# Recognizing a Mixed Surface: A Minibinder on a PWI Domain

The surface covered here is a mosaic: a shallow greasy patch, flanked on one side by acidic residues and bounded elsewhere by polar loops and helix ends. It belongs to a PWI domain-containing protein from the tapeworm Rodentolepis nana. The binder is a 94-residue minibinder that meets it mainly through helices 1 and 3. Structures and outcomes alike are computed estimates of interface quality; no experiment stands behind them.

Target sequence: MLTGSIITLTPKARQELEKWCVNKLSAFQTGNVDIPTLISVLCDMEEDQDVLECIESSFGKSQRVSNFSKAFVEKRANLMGATA

Starting design: VRRLFRRALARYQTLYKRFKKLIKGSDKELKELLSAFEDILRSFAGIEEAYEKGKISDREYRILERRMSRLARKFAFLIFILIQERRRRKKNNQ

Backbone model:
Amino acid sequence: MLTGSIITLTPKARQELEKWCVNKLSAFQTGNVDIPTLISVLCDMEEDQDVLECIESSFGKSQRVSNFSKAFVEKRANLMGATA
Amino acid sequence: VRRLFRRALARYQTLYKRFKKLIKGSDKELKELLSAFEDILRSFAGIEEAYEKGKISDREYRILERRMSRLARKFAFLIFILIQERRRRKKNNQ
């Protein structure tokens, strides 16, 4: 799928993705992670591997982190498809 | 296309300010990366000005803005990763 990160994610879809992230990441908060900054960086990452690395840098490597990374990629794809 | 890239610049400028607040002390590596990120955003704004003055074509504008956006994303990613690594190291030294 061709994507321009700005064109394929409407402001409403980005807001929904950010709210979803706040909800999911609140359960993870176990350190000095600036959650608003993390979410901002994640929403701009187009590569699945970069998303994973960004989350791992914040919370370490774990199945829980891997599961969230996959869920984030899926959620974003659904929101882009719903607005396409 | 212009309005979409202007929105991206505004987001990166906000992110720059967040990074400035998160980078405490005199971490030279992070300061250099933040400075490079600021230079990228300044170039972004310069491309907008050049386009408004008719100095670059629509096609050139789109290519340059896309390239600058990709670079901004890569630097934002690296800066954030290092901030988090520094925070974890500081916690472990407690």

On the target, T37, L38, V41 and C54 form the greasy center. D44, E46, D50 and E53 supply negative charge, R14 is a basic spot near D44, and N32, S57 and S58 offer polar contacts. The starting design is the first template, and each candidate is compared with the best design so far.

## The far end of helix 3

The first candidate carries I47V, R88K and K91A. In the template, binder I47 and K91 have no steady target contact, while R88 only grazes E56, S57, S58 and G60. The candidate comes out behind in the prediction, and the template stays. K88 now hydrogen-bonds to the backbone of E56 and S57, A91 brushes N32, and V47 still touches nothing. These contacts look no poorer than before, so they do not explain the result.

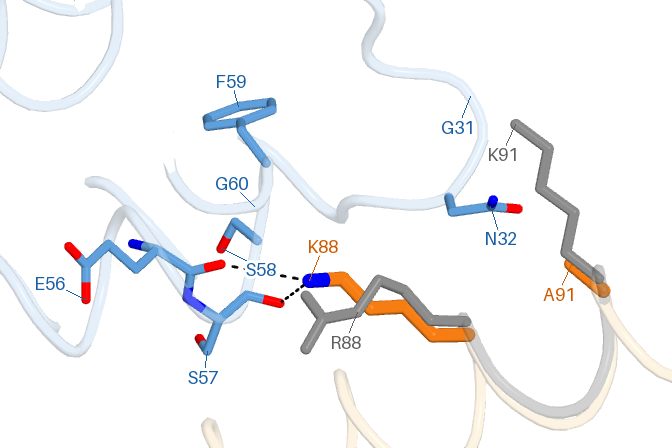
The R88K and K91A substitutions near target residues N32, E56, S57 and S58, with the old side chains gray, the new ones orange and the target's residues blue. Dashes in these pictures mark polar contacts in a single prediction; the text follows the consensus of the predictions, so the two can differ.

## The acidic edge and the greasy center

The next candidate combines R11Y, R18Q and Q84Y. R11 forms a salt bridge with target D44 but also lies against R14, a like charge; R18 packs on T37, and Q84 on S57. Predicted affinity falls sharply, and the template is kept. Y11 touches I6, R14, S40 and D44, Q18 keeps T37, and Y84 reaches V33 and the backbone of D34. Binder L15, however, shifts from V41 to S40. One plausible cost is the loss of two positive charges near an acidic surface, though the three changes cannot be separated.

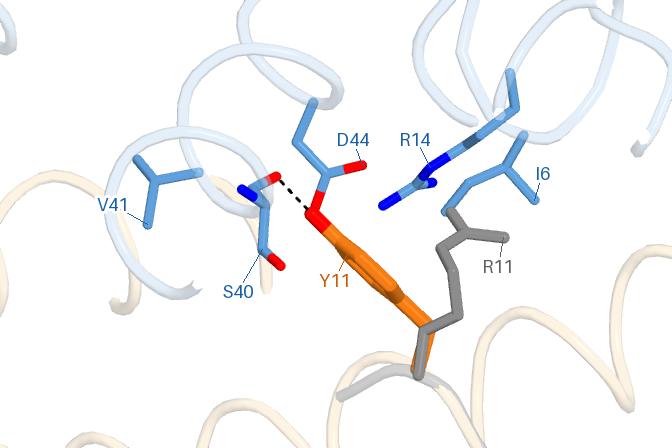
The R11Y substitution beside target residues I6, R14, S40 and D44.

R73Q, F80H and I81V come together next. R73 pairs with target E46 and also packs on D44; F80 fills the center against T37, L38, V41 and C54; I81 packs on E53 and C54. This candidate is predicted to bind more weakly, so the template does not change. Q73 still reaches D44 and E46 but cannot form a salt bridge. H80 gains a hydrogen bond with S58 and loses T37, while V81 moves to S57. The lost charge and a more polar center are likely contributors.

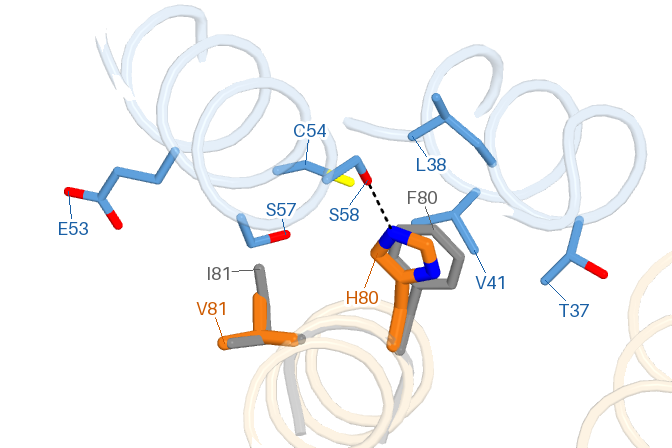
The F80H and I81V substitutions among target residues T37, V41, C54, S57 and S58.

R7F, L22R and F80T follow. R7 only grazes target P11, L22 packs on D34 and T37, and F80 holds the center as before. The prediction again places the candidate behind, and nothing is carried forward. F7 packs more fully on P11, and R22 forms a salt bridge with D34 but gives up T37. T80 makes only light contact with T37, V41 and C54, probably because it is too small to fill the space left by an aromatic ring.

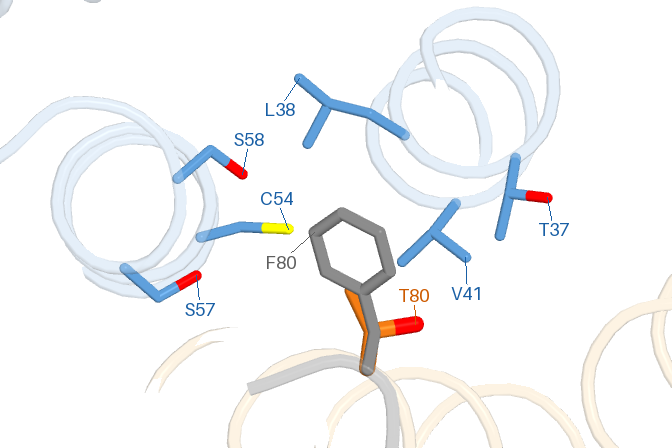
The F80T substitution facing target residues T37, L38, V41 and C54.

In the next candidate, I81H and R87L replace a residue packed on target E53 and C54 and one that packs on N32 and hydrogen-bonds to its backbone. It comes out behind, leaving the template in place. H81 touches S57 instead of E53 and C54, and L87 merely skims N32. Leucine's side chain cannot hydrogen-bond, which may account for part of the drop.

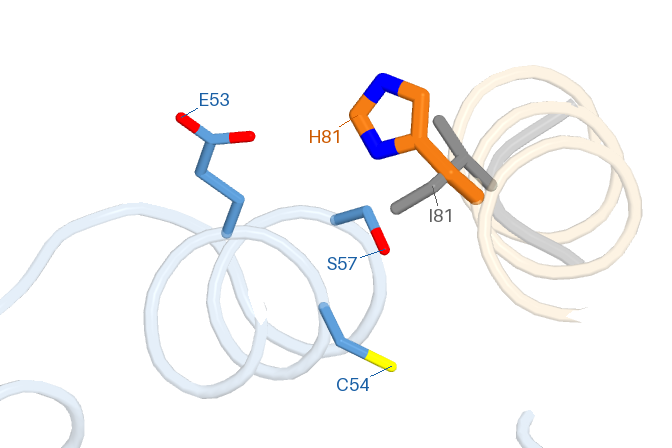
The I81H substitution near target residues E53, C54 and S57.

## The ridge of helix 1

F5H and F19V are tried together. F5 has no steady contact, whereas F19 packs on target T37 and V41. Predicted affinity is essentially level, and the template is retained. H5 remains idle and V19 barely meets T37, but R18 gains hydrogen bonds to S40 and to the backbone of P36. Those new polar contacts may offset the smaller side chain.

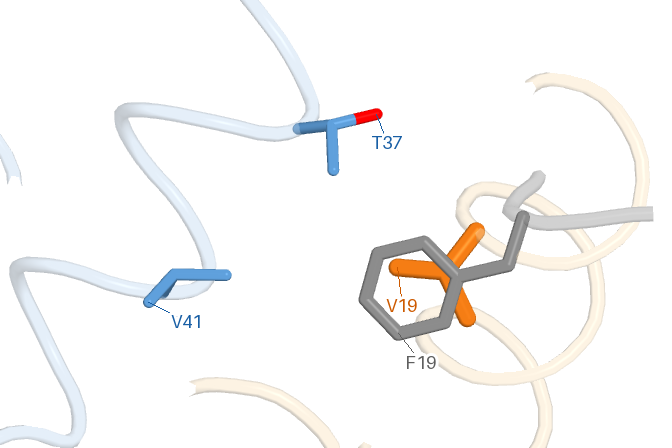
The F19V substitution against target residues T37 and V41.

I81V returns, now with R87K. The residues replaced are again I81, on target E53 and C54, and R87, on N32. The candidate is predicted to perform about as well as the template, which stays. V81 packs on S57, and K87 keeps the hydrogen bond to the N32 backbone. Both substitutions preserve the general character of the side chain, greasy in one case and positive in the other, which probably explains the small effect.

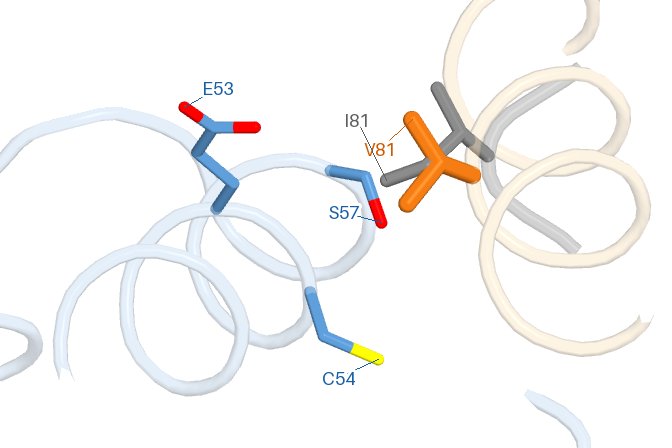
The I81V substitution near target residues E53, C54 and S57.

R18L, F80L and R87T alter three contact residues at once: R18 on target T37, F80 in the greasy center and R87 at N32. The candidate falls far behind in the prediction and is set aside. The model offers no binding arrangement firm enough to read contacts from. Removing two positive charges and an aromatic ring together may be too much, but the blame cannot be divided.

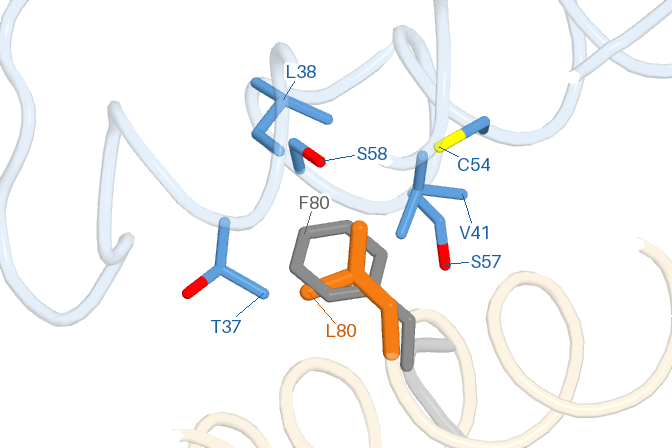
The F80L substitution modelled near target residues T37, L38, V41 and C54.

F19T and L22S change neighbors on the helix 1 ridge, where F19 packs on target T37 and V41 and L22 on D34 and T37. A large predicted loss follows, and the template is unchanged. Here too the modelled complex is too uncertain for its contacts to be trusted. Both replacements are smaller and more polar, so a weakened greasy contact is the likely reason.

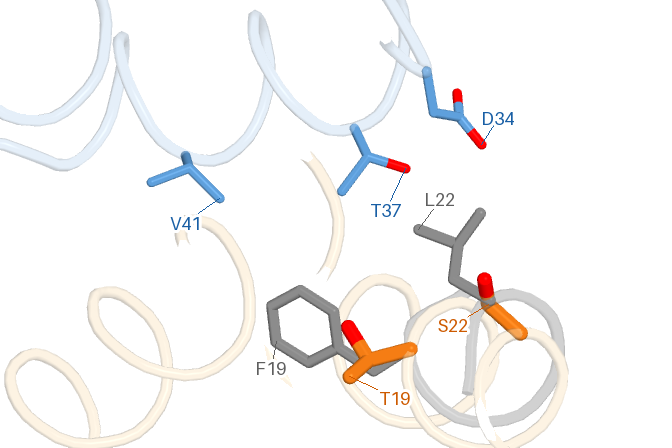
The F19T and L22S substitutions, with the variant laid onto the earlier design's pose, near target residues D34, T37 and V41.

## Position 80 and the acidic rim

E38K and F80Y make up the next candidate. E38 sits on helix 2 without steady target contact; F80 packs on T37, L38, V41 and C54. This one comes out ahead in the prediction, and both substitutions enter the template. Y80 keeps all four of those contacts and adds a hydrogen bond with S58, while binder Y12 now packs on D44. Tyrosine retains the aromatic ring and adds a polar group, a likely source of the gain, although K38, still without contact, is not ruled out.

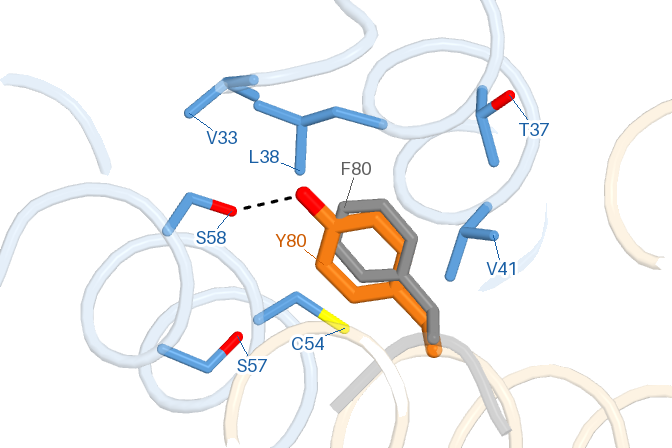
The F80Y substitution among target residues T37, L38, V41, C54 and S58.

L22F and R73L are then placed on the new template. L22 packs on target D34 and T37, and R73 packs on D44 and E46 with a salt bridge to E46. The candidate is predicted to bind much more weakly, so neither is kept. F22 retains D34 but not T37, and L73 turns to L2, I6, D44 and M45. F19 also loses V41. Putting a greasy side chain where a positive one faced acids is a probable part of the cost.

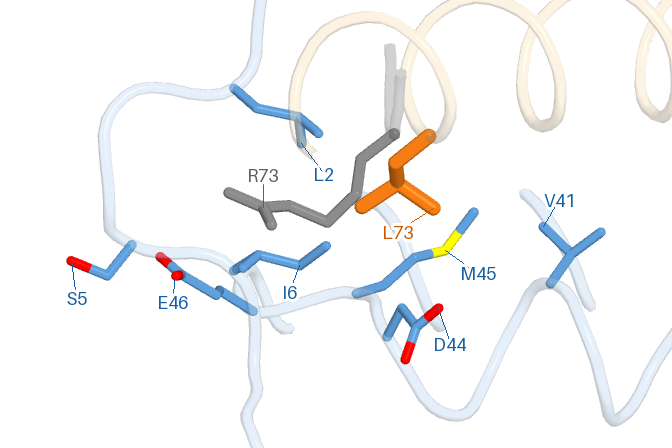
The R73L substitution near target residues L2, I6, D44, M45 and E46.

L15F and F77M adjust two greasy contacts, L15 on target V41 and F77 on M45, D50, E53 and C54. Predicted affinity falls, and the template holds. F15 covers S40 and V41, and M77 keeps every contact of F77, yet R7, Y12 and R18 lose their packing on P11, D44 and T37. The larger residue at 15 may disturb its neighbors, but that is only a guess.

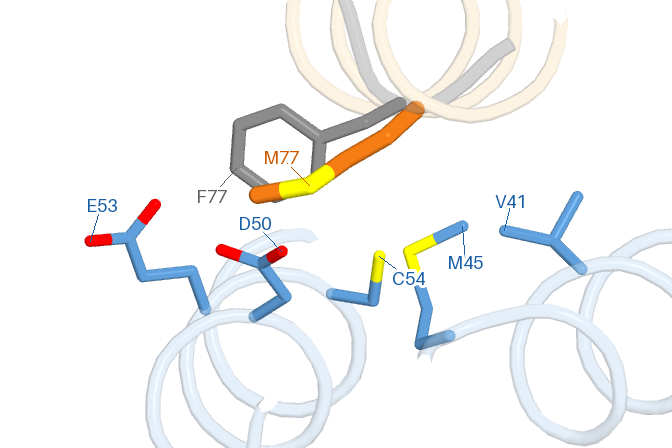
The F77M substitution beside target residues M45, D50, E53 and C54.

## The start of helix 1 and its charged neighbors

L4Y and F19L come next. L4 brushes target T8, and F19 packs on T37 and V41. The candidate trails the template, which stays as it was. Y4 gains packing on T8 and P11 and a hydrogen bond to the backbone of L9, but L19 only grazes T37. The thinner contact at 19 may outweigh the gains at 4.

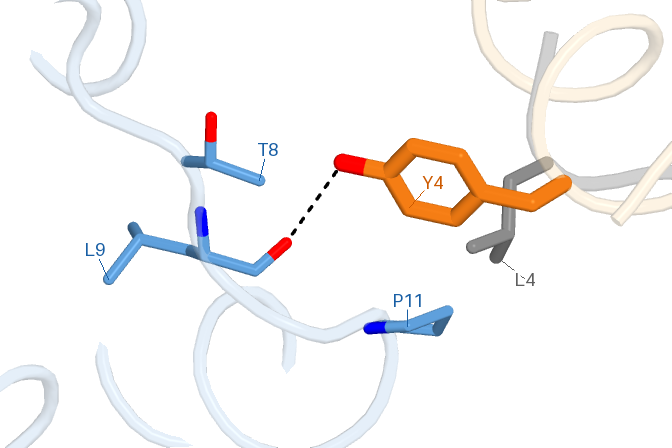
The L4Y substitution near target residues T8, L9 and P11, with the old binder laid onto the new pose.

R11N and E65M are paired. R11 bridges to target D44 while crowding R14, and E65 has no steady contact. The prediction puts this candidate behind, so the template is kept. N11 barely meets R14 and no longer pairs with D44, while M65 remains out of contact. The lost salt bridge may matter, though E65M could also contribute.

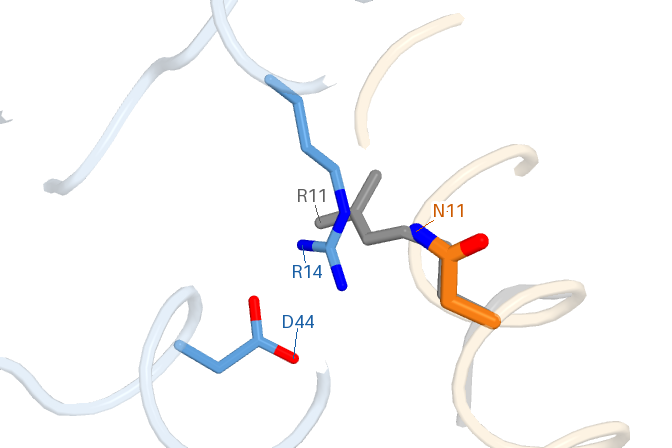
The R11N substitution between target residues R14 and D44.

R2A, I40L and R73L follow. R2 and I40 have no steady target contact, while R73 again spans D44 and E46. The candidate drops far behind, and the template remains. L73 packs on I6 and D44 but loses E46; R7, R11 and Y12 also lose their packing on P11, R14 and D44. Loss of the positive charge at 73 is again a reasonable suspect.

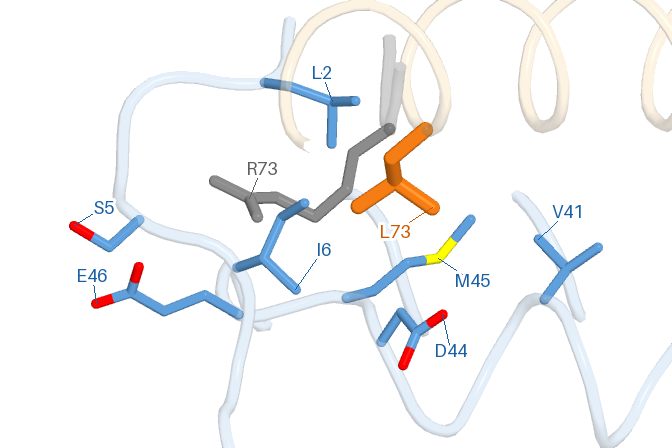
The R73L substitution near target residues I6, D44 and E46.

R87H and R88H replace two arginines that hydrogen-bond to the target backbone, at N32 and S57 respectively. The predicted difference is negligible, and the template stays. H87 only skims N32, but H88 keeps the bond to S57. That retained polar contact may help hold the level.

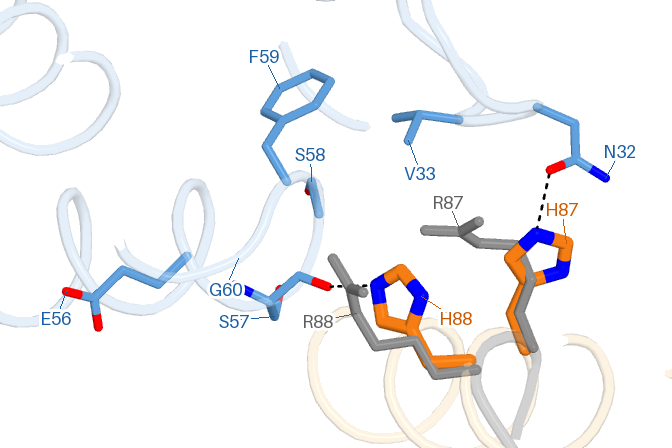
The R87H and R88H substitutions near target residues N32, S57 and S58.

F5Y, L15I and F77K are combined. F5 has no steady contact, L15 packs on target V41, and F77 lies against M45, D50, E53 and C54. The candidate is predicted to bind more tightly, and all three substitutions are carried forward. Y5 now packs on I7, I15 reaches S40 as well as V41, and K77 forms salt bridges with D50 and E53 while giving up C54. A positive charge between two acids is an attractive explanation, but the three effects are not isolated.

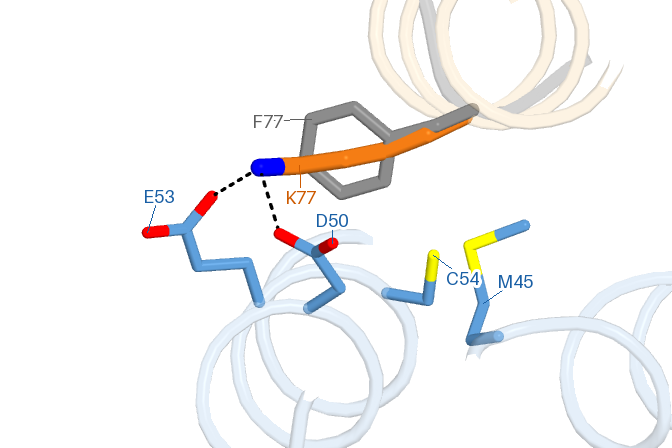
The F77K substitution among target residues M45, D50, E53 and C54.

R2A and R11N meet on this updated template. R2 touches nothing steadily; R11 pairs with target D44 and packs on R14. Predicted affinity rises, and both substitutions are adopted. N11 still packs on R14, I15 adds D44, and R18 gains a hydrogen bond with S40, although R73 loses its salt bridge with E46. Relief of the like-charge contact with R14 may help. R11N came out behind earlier, beside E65M and on a different template, so its value appears to depend on context.

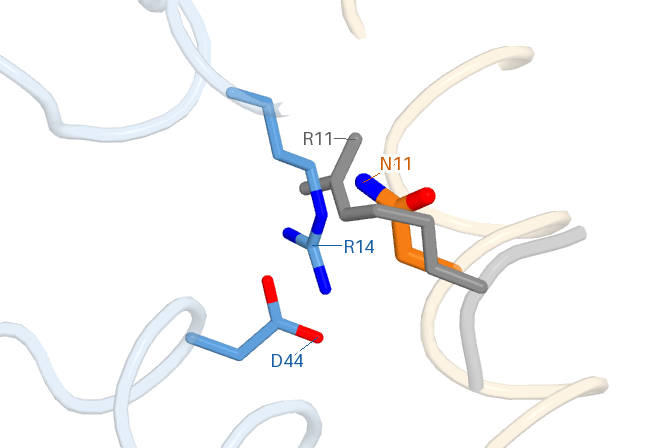
The R11N substitution near target residues R14 and D44.

This last candidate is the best design overall, and its predicted gain over the starting design is large.

Final design: VARLYRRALANYQTIYKRFKKLIKGSDKELKELLSAFKDILRSFAGIEEAYEKGKISDREYRILERRMSRLARKFAKLIYILIQERRRRKKNNQ

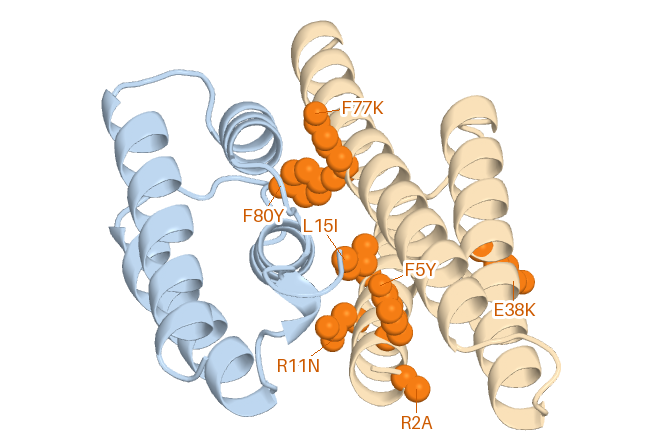
The whole final complex, with the target pale blue, the binder pale orange and the side chains that differ from the start shown as orange spheres.

## What this target wants from a binder

The predictions favor an aromatic residue at binder position 80, set against T37, L38, V41 and C54. Tyrosine, which also bonds with S58, is in the final design, while histidine, threonine and leucine all appear in candidates that fall behind. Nearby, helix 1 does best with greasy side chains at 15, 19 and 22. Isoleucine serves at 15, and leucine remains at 22, where every replacement tried sits in a losing combination. Phenylalanine remains at 19, though valine there costs little in its one trial.

Around this center, positive charge suits the acidic rim. Lysine at 77 faces D50 and E53, and arginine at 73 lies by D44 and E46; leucine at 73 accompanies a large predicted loss both times. Arginine is also the safer choice at 18. At 87 and 88, side chains able to hydrogen-bond to the target backbone are favored, with some freedom in which one. Position 11 is less settled, since asparagine falls on both sides.

What to avoid is a small or polar residue in the greasy center, or a greasy one facing the acids. Since most substitutions were tried in company, these are leanings, not proofs.